# Mutations in a minibinder against a Paenibacillus thioredoxin family protein

The target was a thioredoxin family protein from Paenibacillus, possibly represented here by a single domain. Its site was a largely hydrophobic patch formed by a loop and the neighbouring helices and strands, with charged residues around the rim. The binder was an 80-residue helical miniprotein. All structures and changes in binding described here were computed, and none was measured.

Target sequence: MAITNYNAATYEEIINEGFTIVDFYGEKCGPCEYLSDVLDELIFEMPFLDIIKVNTTVEHDMAEKHNIRGVPMVHFYKDGKLVQDQVGSMTLPQIKEIISNIMY

Starting binder sequence: SEERKQRKIEAALEALREGRNRDPFAAAYFLLKGLKTEEEMNKLIEEIIESAKVDSEEEKAEEKEKIEALKEEYLKELAQ

This is the structural model for those sequences.
């Protein structure tokens, strides 16, 4: 499964290898809902990506650790290194461009 | 984990075969990195190229050339 909810037992394993997108979201957040739909479309085309969804209204330790001040907040990890963050929602073309820039 | 990597490979090949993913280089970029030997990489490259929906043999060859160059980059990283 290419999109998963945050799991403290597996999170570090997933982000430390390969390429992972982390979507920090909140409840009652229209932009978060839009991004969720974009991520579903992204995974339909690119199921080799890992996407982890972190609900900041439940995962308080994660929101505090990463200083999440606004949602959605998106982190891009490559081989365990945070290579980009992006506050706010994105269209499918925008997130694909970010991914392409990380590849090239 | 190894099971997770294999499931991603299978899903990626399916997306290529069904035309949902039209970019075999992107699949190679993310999948080859998880492999540990050139032999594994060569096998996956063959599967990716066979699965991809490309418009011509010329395009197929171009994509394969790009993916082979990527493989060489990853082999260099493994040697470090």
């Amino acid at each position: 499964m290419a999109i998963t909810n945050y799991n403290a037992a597996t999170y570090e394993e997933i982000i430390n290898e390969g390429f992972t997108i982390v979507d920090f979201y909140g409840e009652k957040c229209g932009p978060c809902e839009y991004l969720s739909d974009v991520l579903d479309e992204l995974i339909f085309e690119m199921p080799f990506l890992d996407i982890i969804k972190v609900n900041t209204t439940v995962e308080h330790d994660m929101a505090e650790k990463h200083n999440i001040r606004g949602v959605p907040m998106v982190h891009f990890y490559k081989d365990g290194k945070l290579v980009q963050d992006q506050v706010g929602s994105m269209t499918l073309p925008q997130i694909k461009e970010i991914i392409s820039n990380i590849m090239y | 984990s190894e099971e997770r990597k294999q499931r991603k490979i299978e899903a990626a090949l399916e997306a290529l075969r069904e035309g949902r993913n039209r970019d075999p280089f992107a699949a190679a970029y993310f999948l080859l990195k998880g492999l540990k030997t050139e032999e594994e990489m060569n096998k996956l490259i063959e599967e990716i190229i066979e699965s991809a929906k490309v418009d011509s043999e010329e395009e197929k060859a171009e994509e394969k050339e790009k993916i082979e160059a990527l493989k060489e980059e990853y082999l260099k990283e493994l040697a470090q």

In the starting model, the binder's first two helices and their adjoining loops covered target Phe44, Pro47 and Phe48 and reached the target's C-terminal Met103 and Tyr104. Each step applied one or more binder mutations to the running best, initially the starting design. Mutations were carried forward only where stated.

## Helix 2 and the polar rim

Step 1 introduced Ala28Gly in helix 2, where the alanine had no stable contact with the target. Against the target, the variant was predicted to perform on par with the running best. Gly28 made no contact either, and the neighbouring Ala27 lost its contact with target Phe48. The methyl group at position 28 apparently contributed little.

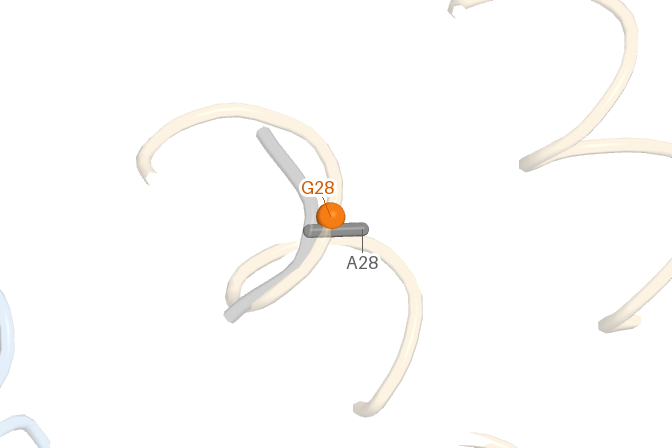
Ala28Gly, with no target residue near enough to be drawn; close-ups show old side chains in gray, new ones in orange and target residues in blue. Each close-up shows one of several predicted models, with close polar atoms joined by dashes; the discussion ignores those that don't recur across predictions.

Step 2 combined Lys8Gly, Ala27Asn and Lys33Glu. Lys8 had lain against target Phe48 and formed a salt bridge with target Asp50, Ala27 had also touched Phe48, and Lys33 had paired with target Asp79. Predicted binding trailed that of the running best by a wide margin, and the variant could not be placed reliably on the target. Removing one positive charge, reversing another and putting a polar amide beside an aromatic ring were all plausible causes, but their effects could not be separated.

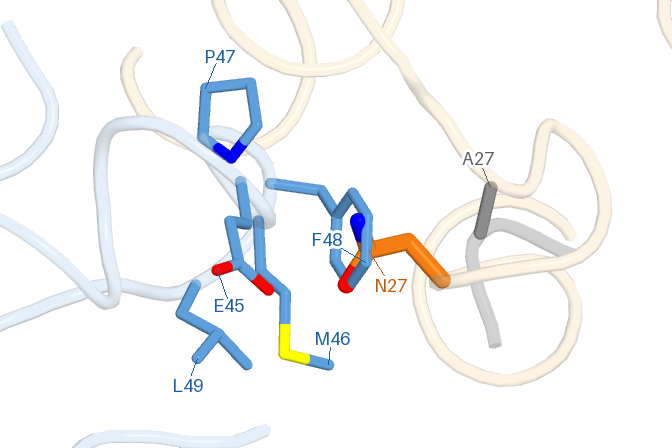
Ala27Asn overlaid on the earlier design's pose, beside target Glu45, Met46, Pro47, Phe48 and Leu49.

Step 3 combined Lys8Met, Arg20Lys and Tyr29Leu. Lys8 had contacted target Phe48 and Asp50, while Arg20 had rested on target Phe44 and hydrogen-bonded to its backbone. Tyr29 had hydrogen-bonded to target Lys78 and touched target Met103. The variant was predicted to be a far worse binder than the running best, and its position on the target was uncertain. Methionine lacks lysine's charge, lysine lacks arginine's reach and leucine lacks tyrosine's hydroxyl, so several polar contacts may have been compromised together.

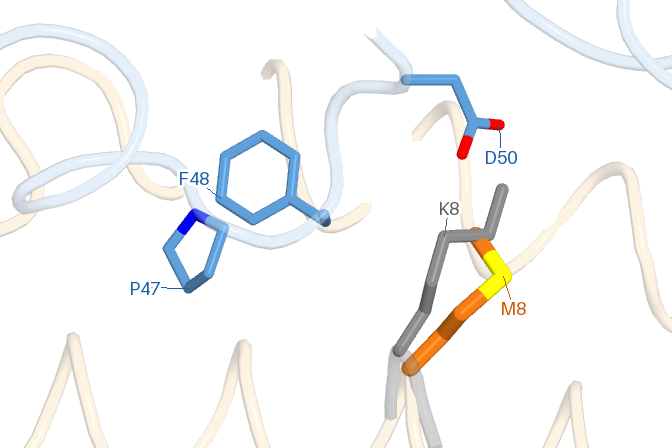
Lys8Met overlaid on the earlier design's pose, near target Pro47, Phe48 and Asp50.

## Helix 2 and the target's C-terminal end

Step 4 combined Ala11Thr, Phe25Met and Ala26Val. Ala11 had sat against target Pro47 and Phe25 against target Tyr104, whereas Ala26 had only grazed target Met46, Phe48 and Met103. Per the model, these mutations probably did not alter affinity. Thr11 kept the proline contact and Val26 fitted more closely against all of alanine's neighbours, but Met25 made only marginal contact with Tyr104. A gain and a loss may have cancelled, or each may simply have been small.

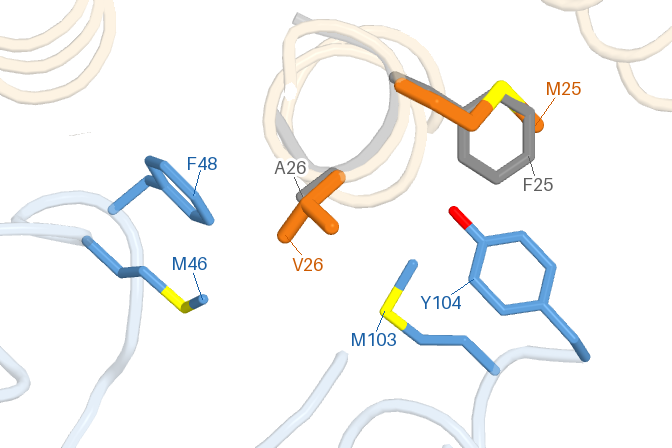
Ala26Val and Phe25Met with target Met46, Phe48, Met103 and Tyr104.

Step 5 combined Phe25Tyr, Glu47Lys and Glu65Ala. Phe25 had touched target Tyr104, while the two glutamates, in binder helices 3 and 4, had no lasting target contacts. Against the target, the variant was predicted to perform much like the running best. Tyr25 preserved the aromatic contact, and Lys47 and Ala65 stayed out of the interface, suggesting that charge at these positions mattered little.

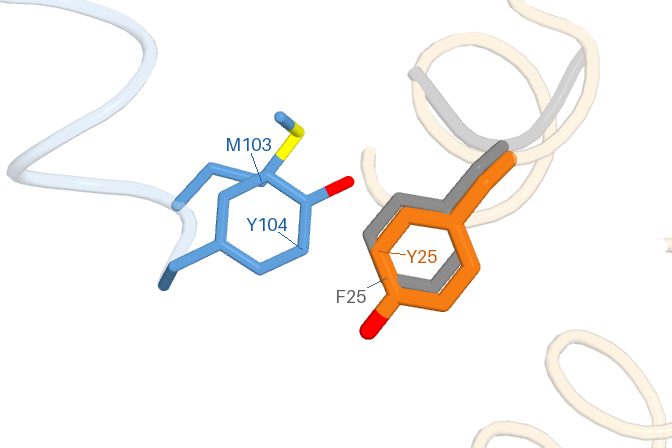
Phe25Tyr with target Met103 and Tyr104.

Step 6 combined Ser1Glu, Ala27Arg and Leu31Ala. Ser1 had brushed target Glu13, and both Ala27 and Leu31 had lain against target Phe48. Predicted binding fell far behind that of the running best, and no dependable binding orientation emerged. Arginine may have crowded Phe48, the shortened side chain at 31 may have left it uncovered, and Glu1 may have been repelled by Glu13. As in step 2, a larger polar residue at 27 accompanied a steep drop without being tested alone.

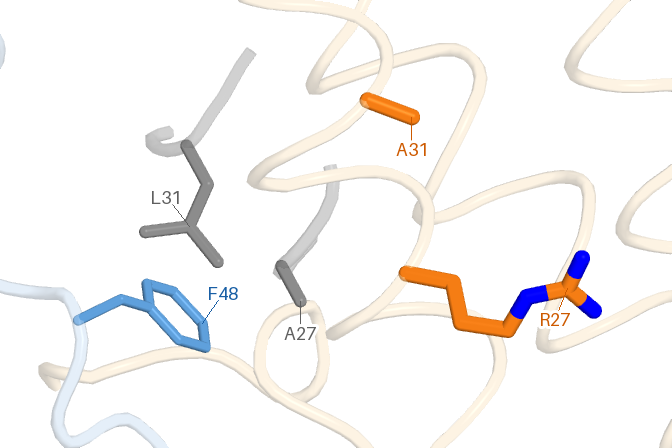
Ala27Arg and Leu31Ala overlaid on the earlier design's pose, next to target Phe48.

Step 7 tested Phe25Tyr alone, at the ring that met target Tyr104. The variant was predicted to be about as good a binder as the running best. Tyr25 again lay against Tyr104, and its hydroxyl gained no hydrogen bond to the target, which probably explained why the two rings were interchangeable.

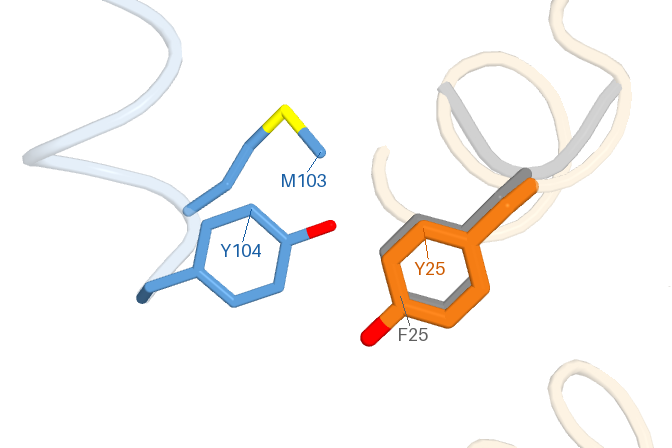
Phe25Tyr as a single mutation, with target Met103 and Tyr104.

Step 8 introduced Lys33Arg just after helix 2, where the lysine had formed a salt bridge with target Asp79. Per the model, the mutation probably left affinity unchanged. Arg33 formed the same bridge, suggesting that either long, positively charged side chain could serve.

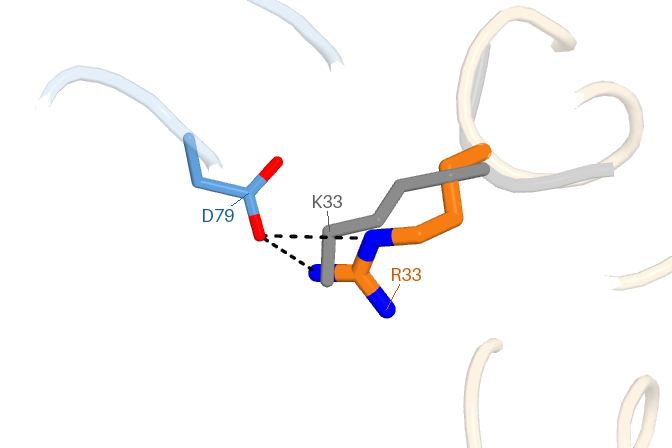
Lys33Arg with target Asp79.

Step 9 introduced Ala26Ile, replacing the methyl group that only just reached target Met46, Phe48 and Met103. Against the target, the variant was predicted to perform better than the running best, and it was carried forward. Ile26 made firm contact with each of these residues, probably filling hydrophobic space that alanine had left open. Valine had reached the same residues in step 4 without a net gain, but it was smaller and had come with other mutations.

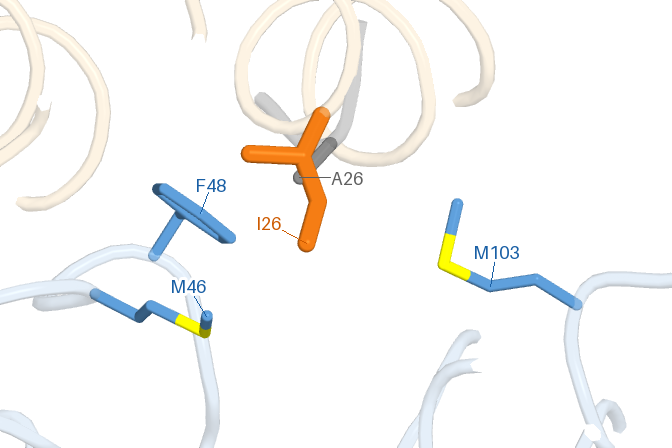
Ala26Ile with target Met46, Phe48 and Met103.

## Around the target loop at Pro47 and Phe48

Step 10 combined Ala12Gly, Asn21Leu and Lys53Ile. Ala12 had rested on target Phe48, the loop residue Asn21 had lightly touched target Glu45 and Phe48, and Lys53 had made no stable target contact. Predicted binding surpassed that of the running best, and all three mutations were retained alongside Ile26. Leu21 settled against Phe48, Gly12 only skimmed Pro47 and Phe48, and Ile53 remained outside the interface. Ala27 loosened its contact with Phe48, and Tyr29 lost a hydrogen bond to the backbone of target Met103. Replacing an amide with a hydrophobic side chain beside Phe48 was a plausible source of the gain, although no variant isolated it.

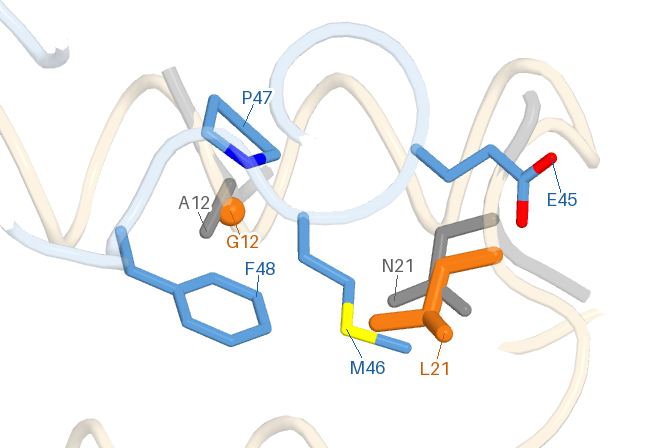
Asn21Leu and Ala12Gly with target Glu45, Met46, Pro47 and Phe48.

Step 11 introduced Ile26Phe, where the isoleucine now lay mainly against target Met46 and Phe48. The variant was predicted to be a worse binder than the running best. Phe26 touched target Met46, Ser100 and Met103 but no longer Phe48, while Leu21 gained contact with Met46. With these binder neighbours, the larger, flat ring apparently could not occupy the space beside Phe48 as isoleucine had.

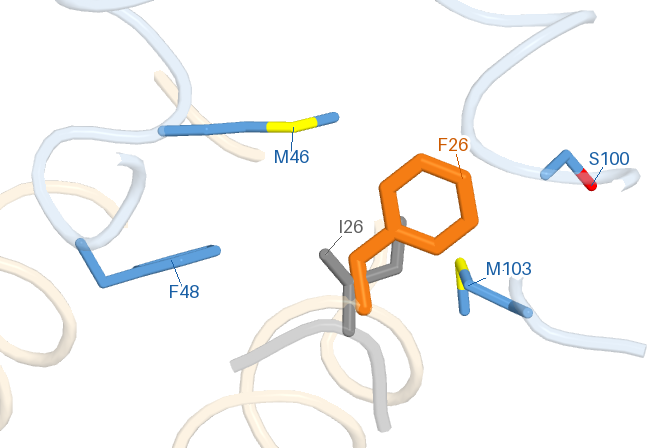
Ile26Phe with target Met46, Phe48, Ser100 and Met103.

Step 12 combined Arg4Lys, Arg20Tyr and Gly34Tyr. Arg4 had touched target Ile14 and paired with target Asp50, Arg20 had engaged both the side chain and backbone of target Phe44, and Gly34 had no regular partner. Per the model, these mutations probably lowered affinity sharply. Lys4 kept the salt bridge but lost Ile14, Tyr20 stayed against Phe44 without the hydrogen bond, and Tyr34 made only glancing contact with target Phe48. Either lost contact could have contributed, as could strain from replacing a loop glycine.

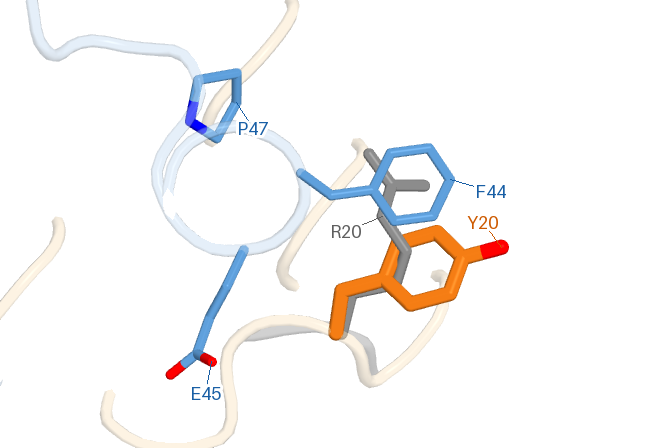
Arg20Tyr with target Phe44, Glu45 and Pro47.

Step 13 combined Gly12Pro, Ala15Glu and Lys33Leu. Gly12 had skimmed target Pro47 and Phe48, Ala15 had sat against Pro47, and Lys33 had paired with target Asp79. Against the target, the variant was predicted to perform far worse than the running best, and the model found no convincing arrangement for the complex. Proline could have distorted helix 1, glutamate brought bulk and charge to a close nonpolar contact, and leucine could not form the salt bridge. Their individual shares remained unknown.

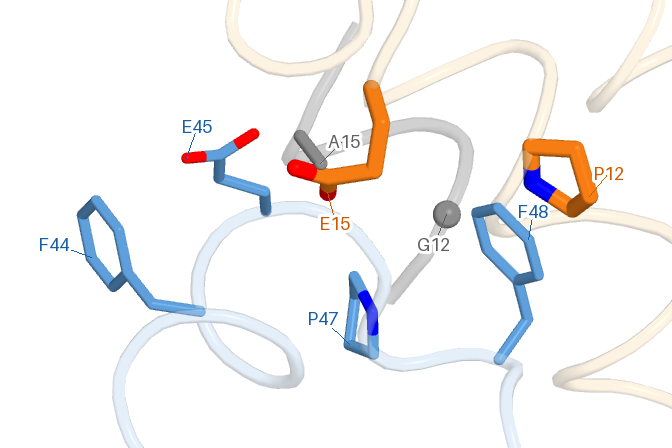
Ala15Glu and Gly12Pro overlaid on the earlier design's pose, near target Phe44, Glu45, Pro47 and Phe48.

## The hydrophobic patch and its edge

Step 14 combined Leu21Phe, Ile26Phe and Ala27Val. Leu21 had contacted target Phe48, Ile26 had contacted target Met46 and Phe48, and Ala27 had only grazed Phe48. Predicted binding resembled that of the running best. Phe21 covered Met46 and Phe48, Val27 met Phe48, and Phe26 now reached Phe48 along with target Leu49, Ile99 and Met103. Binder Phe30, however, lost Leu49 and Ile99. At the rim, binder Ser1 and Asp23 gained hydrogen bonds to target Glu13 and Tyr104, respectively, and Tyr29 moved against target Lys78. The new neighbours seemed to offset the cost of Phe26 seen in step 11, although the ring partly took over contacts that Phe30 had already supplied.

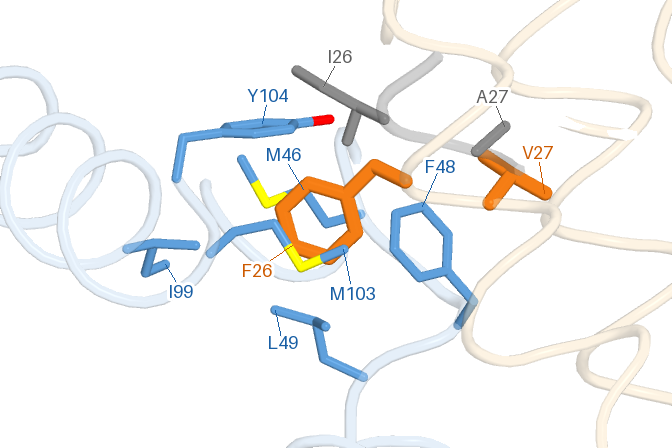
Ile26Phe and Ala27Val with target Met46, Phe48, Leu49, Ile99, Met103 and Tyr104.

Step 15 combined Arg20Gln, Leu21His and Phe30Leu. Arg20 had hydrogen-bonded to target Phe44, Leu21 had touched target Phe48, and Phe30 had spanned target Phe19, Phe48, Leu49, Ile99 and Met103. The variant was predicted to be a much worse binder than the running best. Gln20 touched Phe44 without the hydrogen bond, His21 met target Met46 and Phe48, and Leu30 fell short of Leu49 and Ile99. Binder Phe25 also lost Met103, and Ile26 lost Phe48. New contacts from binder Asp23, Ala27 and Tyr29 did not compensate. Poorer filling of the patch and the missing hydrogen bond were both likely contributors.

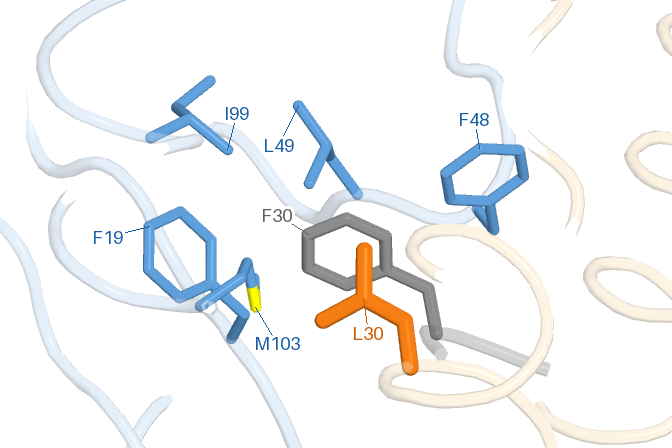
Phe30Leu with target Phe19, Phe48, Leu49, Ile99 and Met103.

Step 16 introduced Phe25Glu, where the ring had lain against target Met103 and Tyr104. Per the model, the mutation probably made no real difference to affinity. Glu25 lost Met103 but stayed against Tyr104 and hydrogen-bonded to it, while binder Arg4 gained a salt bridge with target Glu17. Together with the methionine and tyrosine variants, this suggested that position 25 was a tolerant edge position.

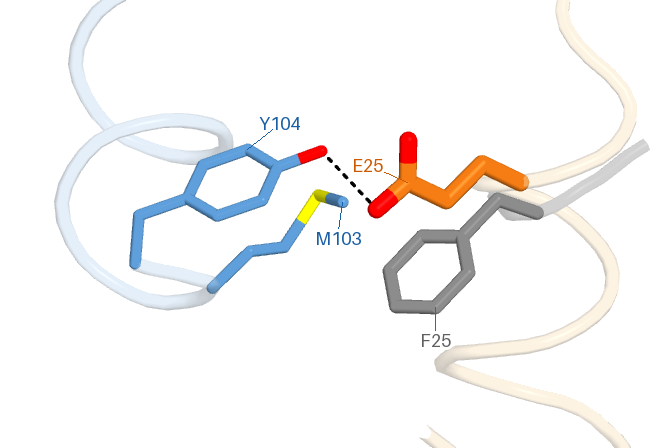
Phe25Glu with target Met103 and Tyr104.

## The complex as a whole

The best design overall came from step 10 and carried Ala12Gly, Asn21Leu, Ala26Ile and Lys53Ile. It was predicted to bind far better than the starting design, and its interface was modelled with confidence.

Final binder sequence: SEERKQRKIEAGLEALREGRLRDPFIAAYFLLKGLKTEEEMNKLIEEIIESAIVDSEEEKAEEKEKIEALKEEYLKELAQ

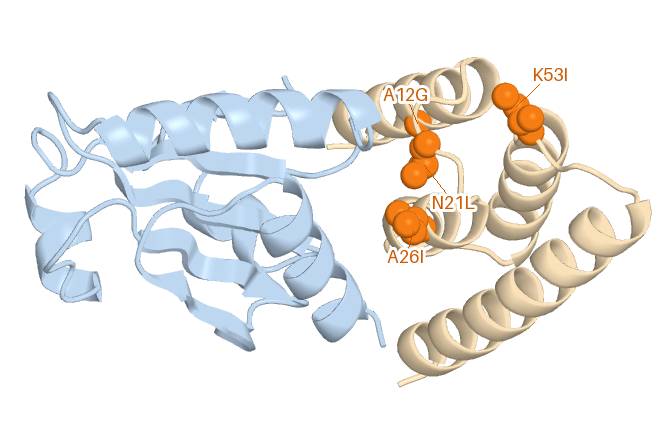
The final complex, with the target in pale blue, the binder in pale orange and the side chains that differ from the start as orange spheres.

The predictions favored close hydrophobic coverage of target Phe48 and its surroundings. Binder Phe30 spanned the patch, flanked by Leu21, Ile26 and Leu31, while small side chains at 11 and 15 lay against target Pro47. The clearest evidence concerned position 26, where isoleucine outperformed both alanine and phenylalanine in single mutations.

At the rim, the favored designs kept binder Arg4 and Lys8 at target Asp50, Arg20 at the backbone of target Phe44, Tyr29 at target Lys78, and lysine or arginine at 33 opposite target Asp79. Position 25 accepted aromatic or acidic side chains, and changes at 28, 47 and 65 appeared to matter little.

The predictions disfavored variants that replaced Arg20, removed the positive charge at 8 or 33, shortened Phe30 or Leu31, put larger polar residues at 15 or 27, or placed proline in helix 1. Each of these changes occurred only in combination with others, so they remained cautions rather than individually established rules.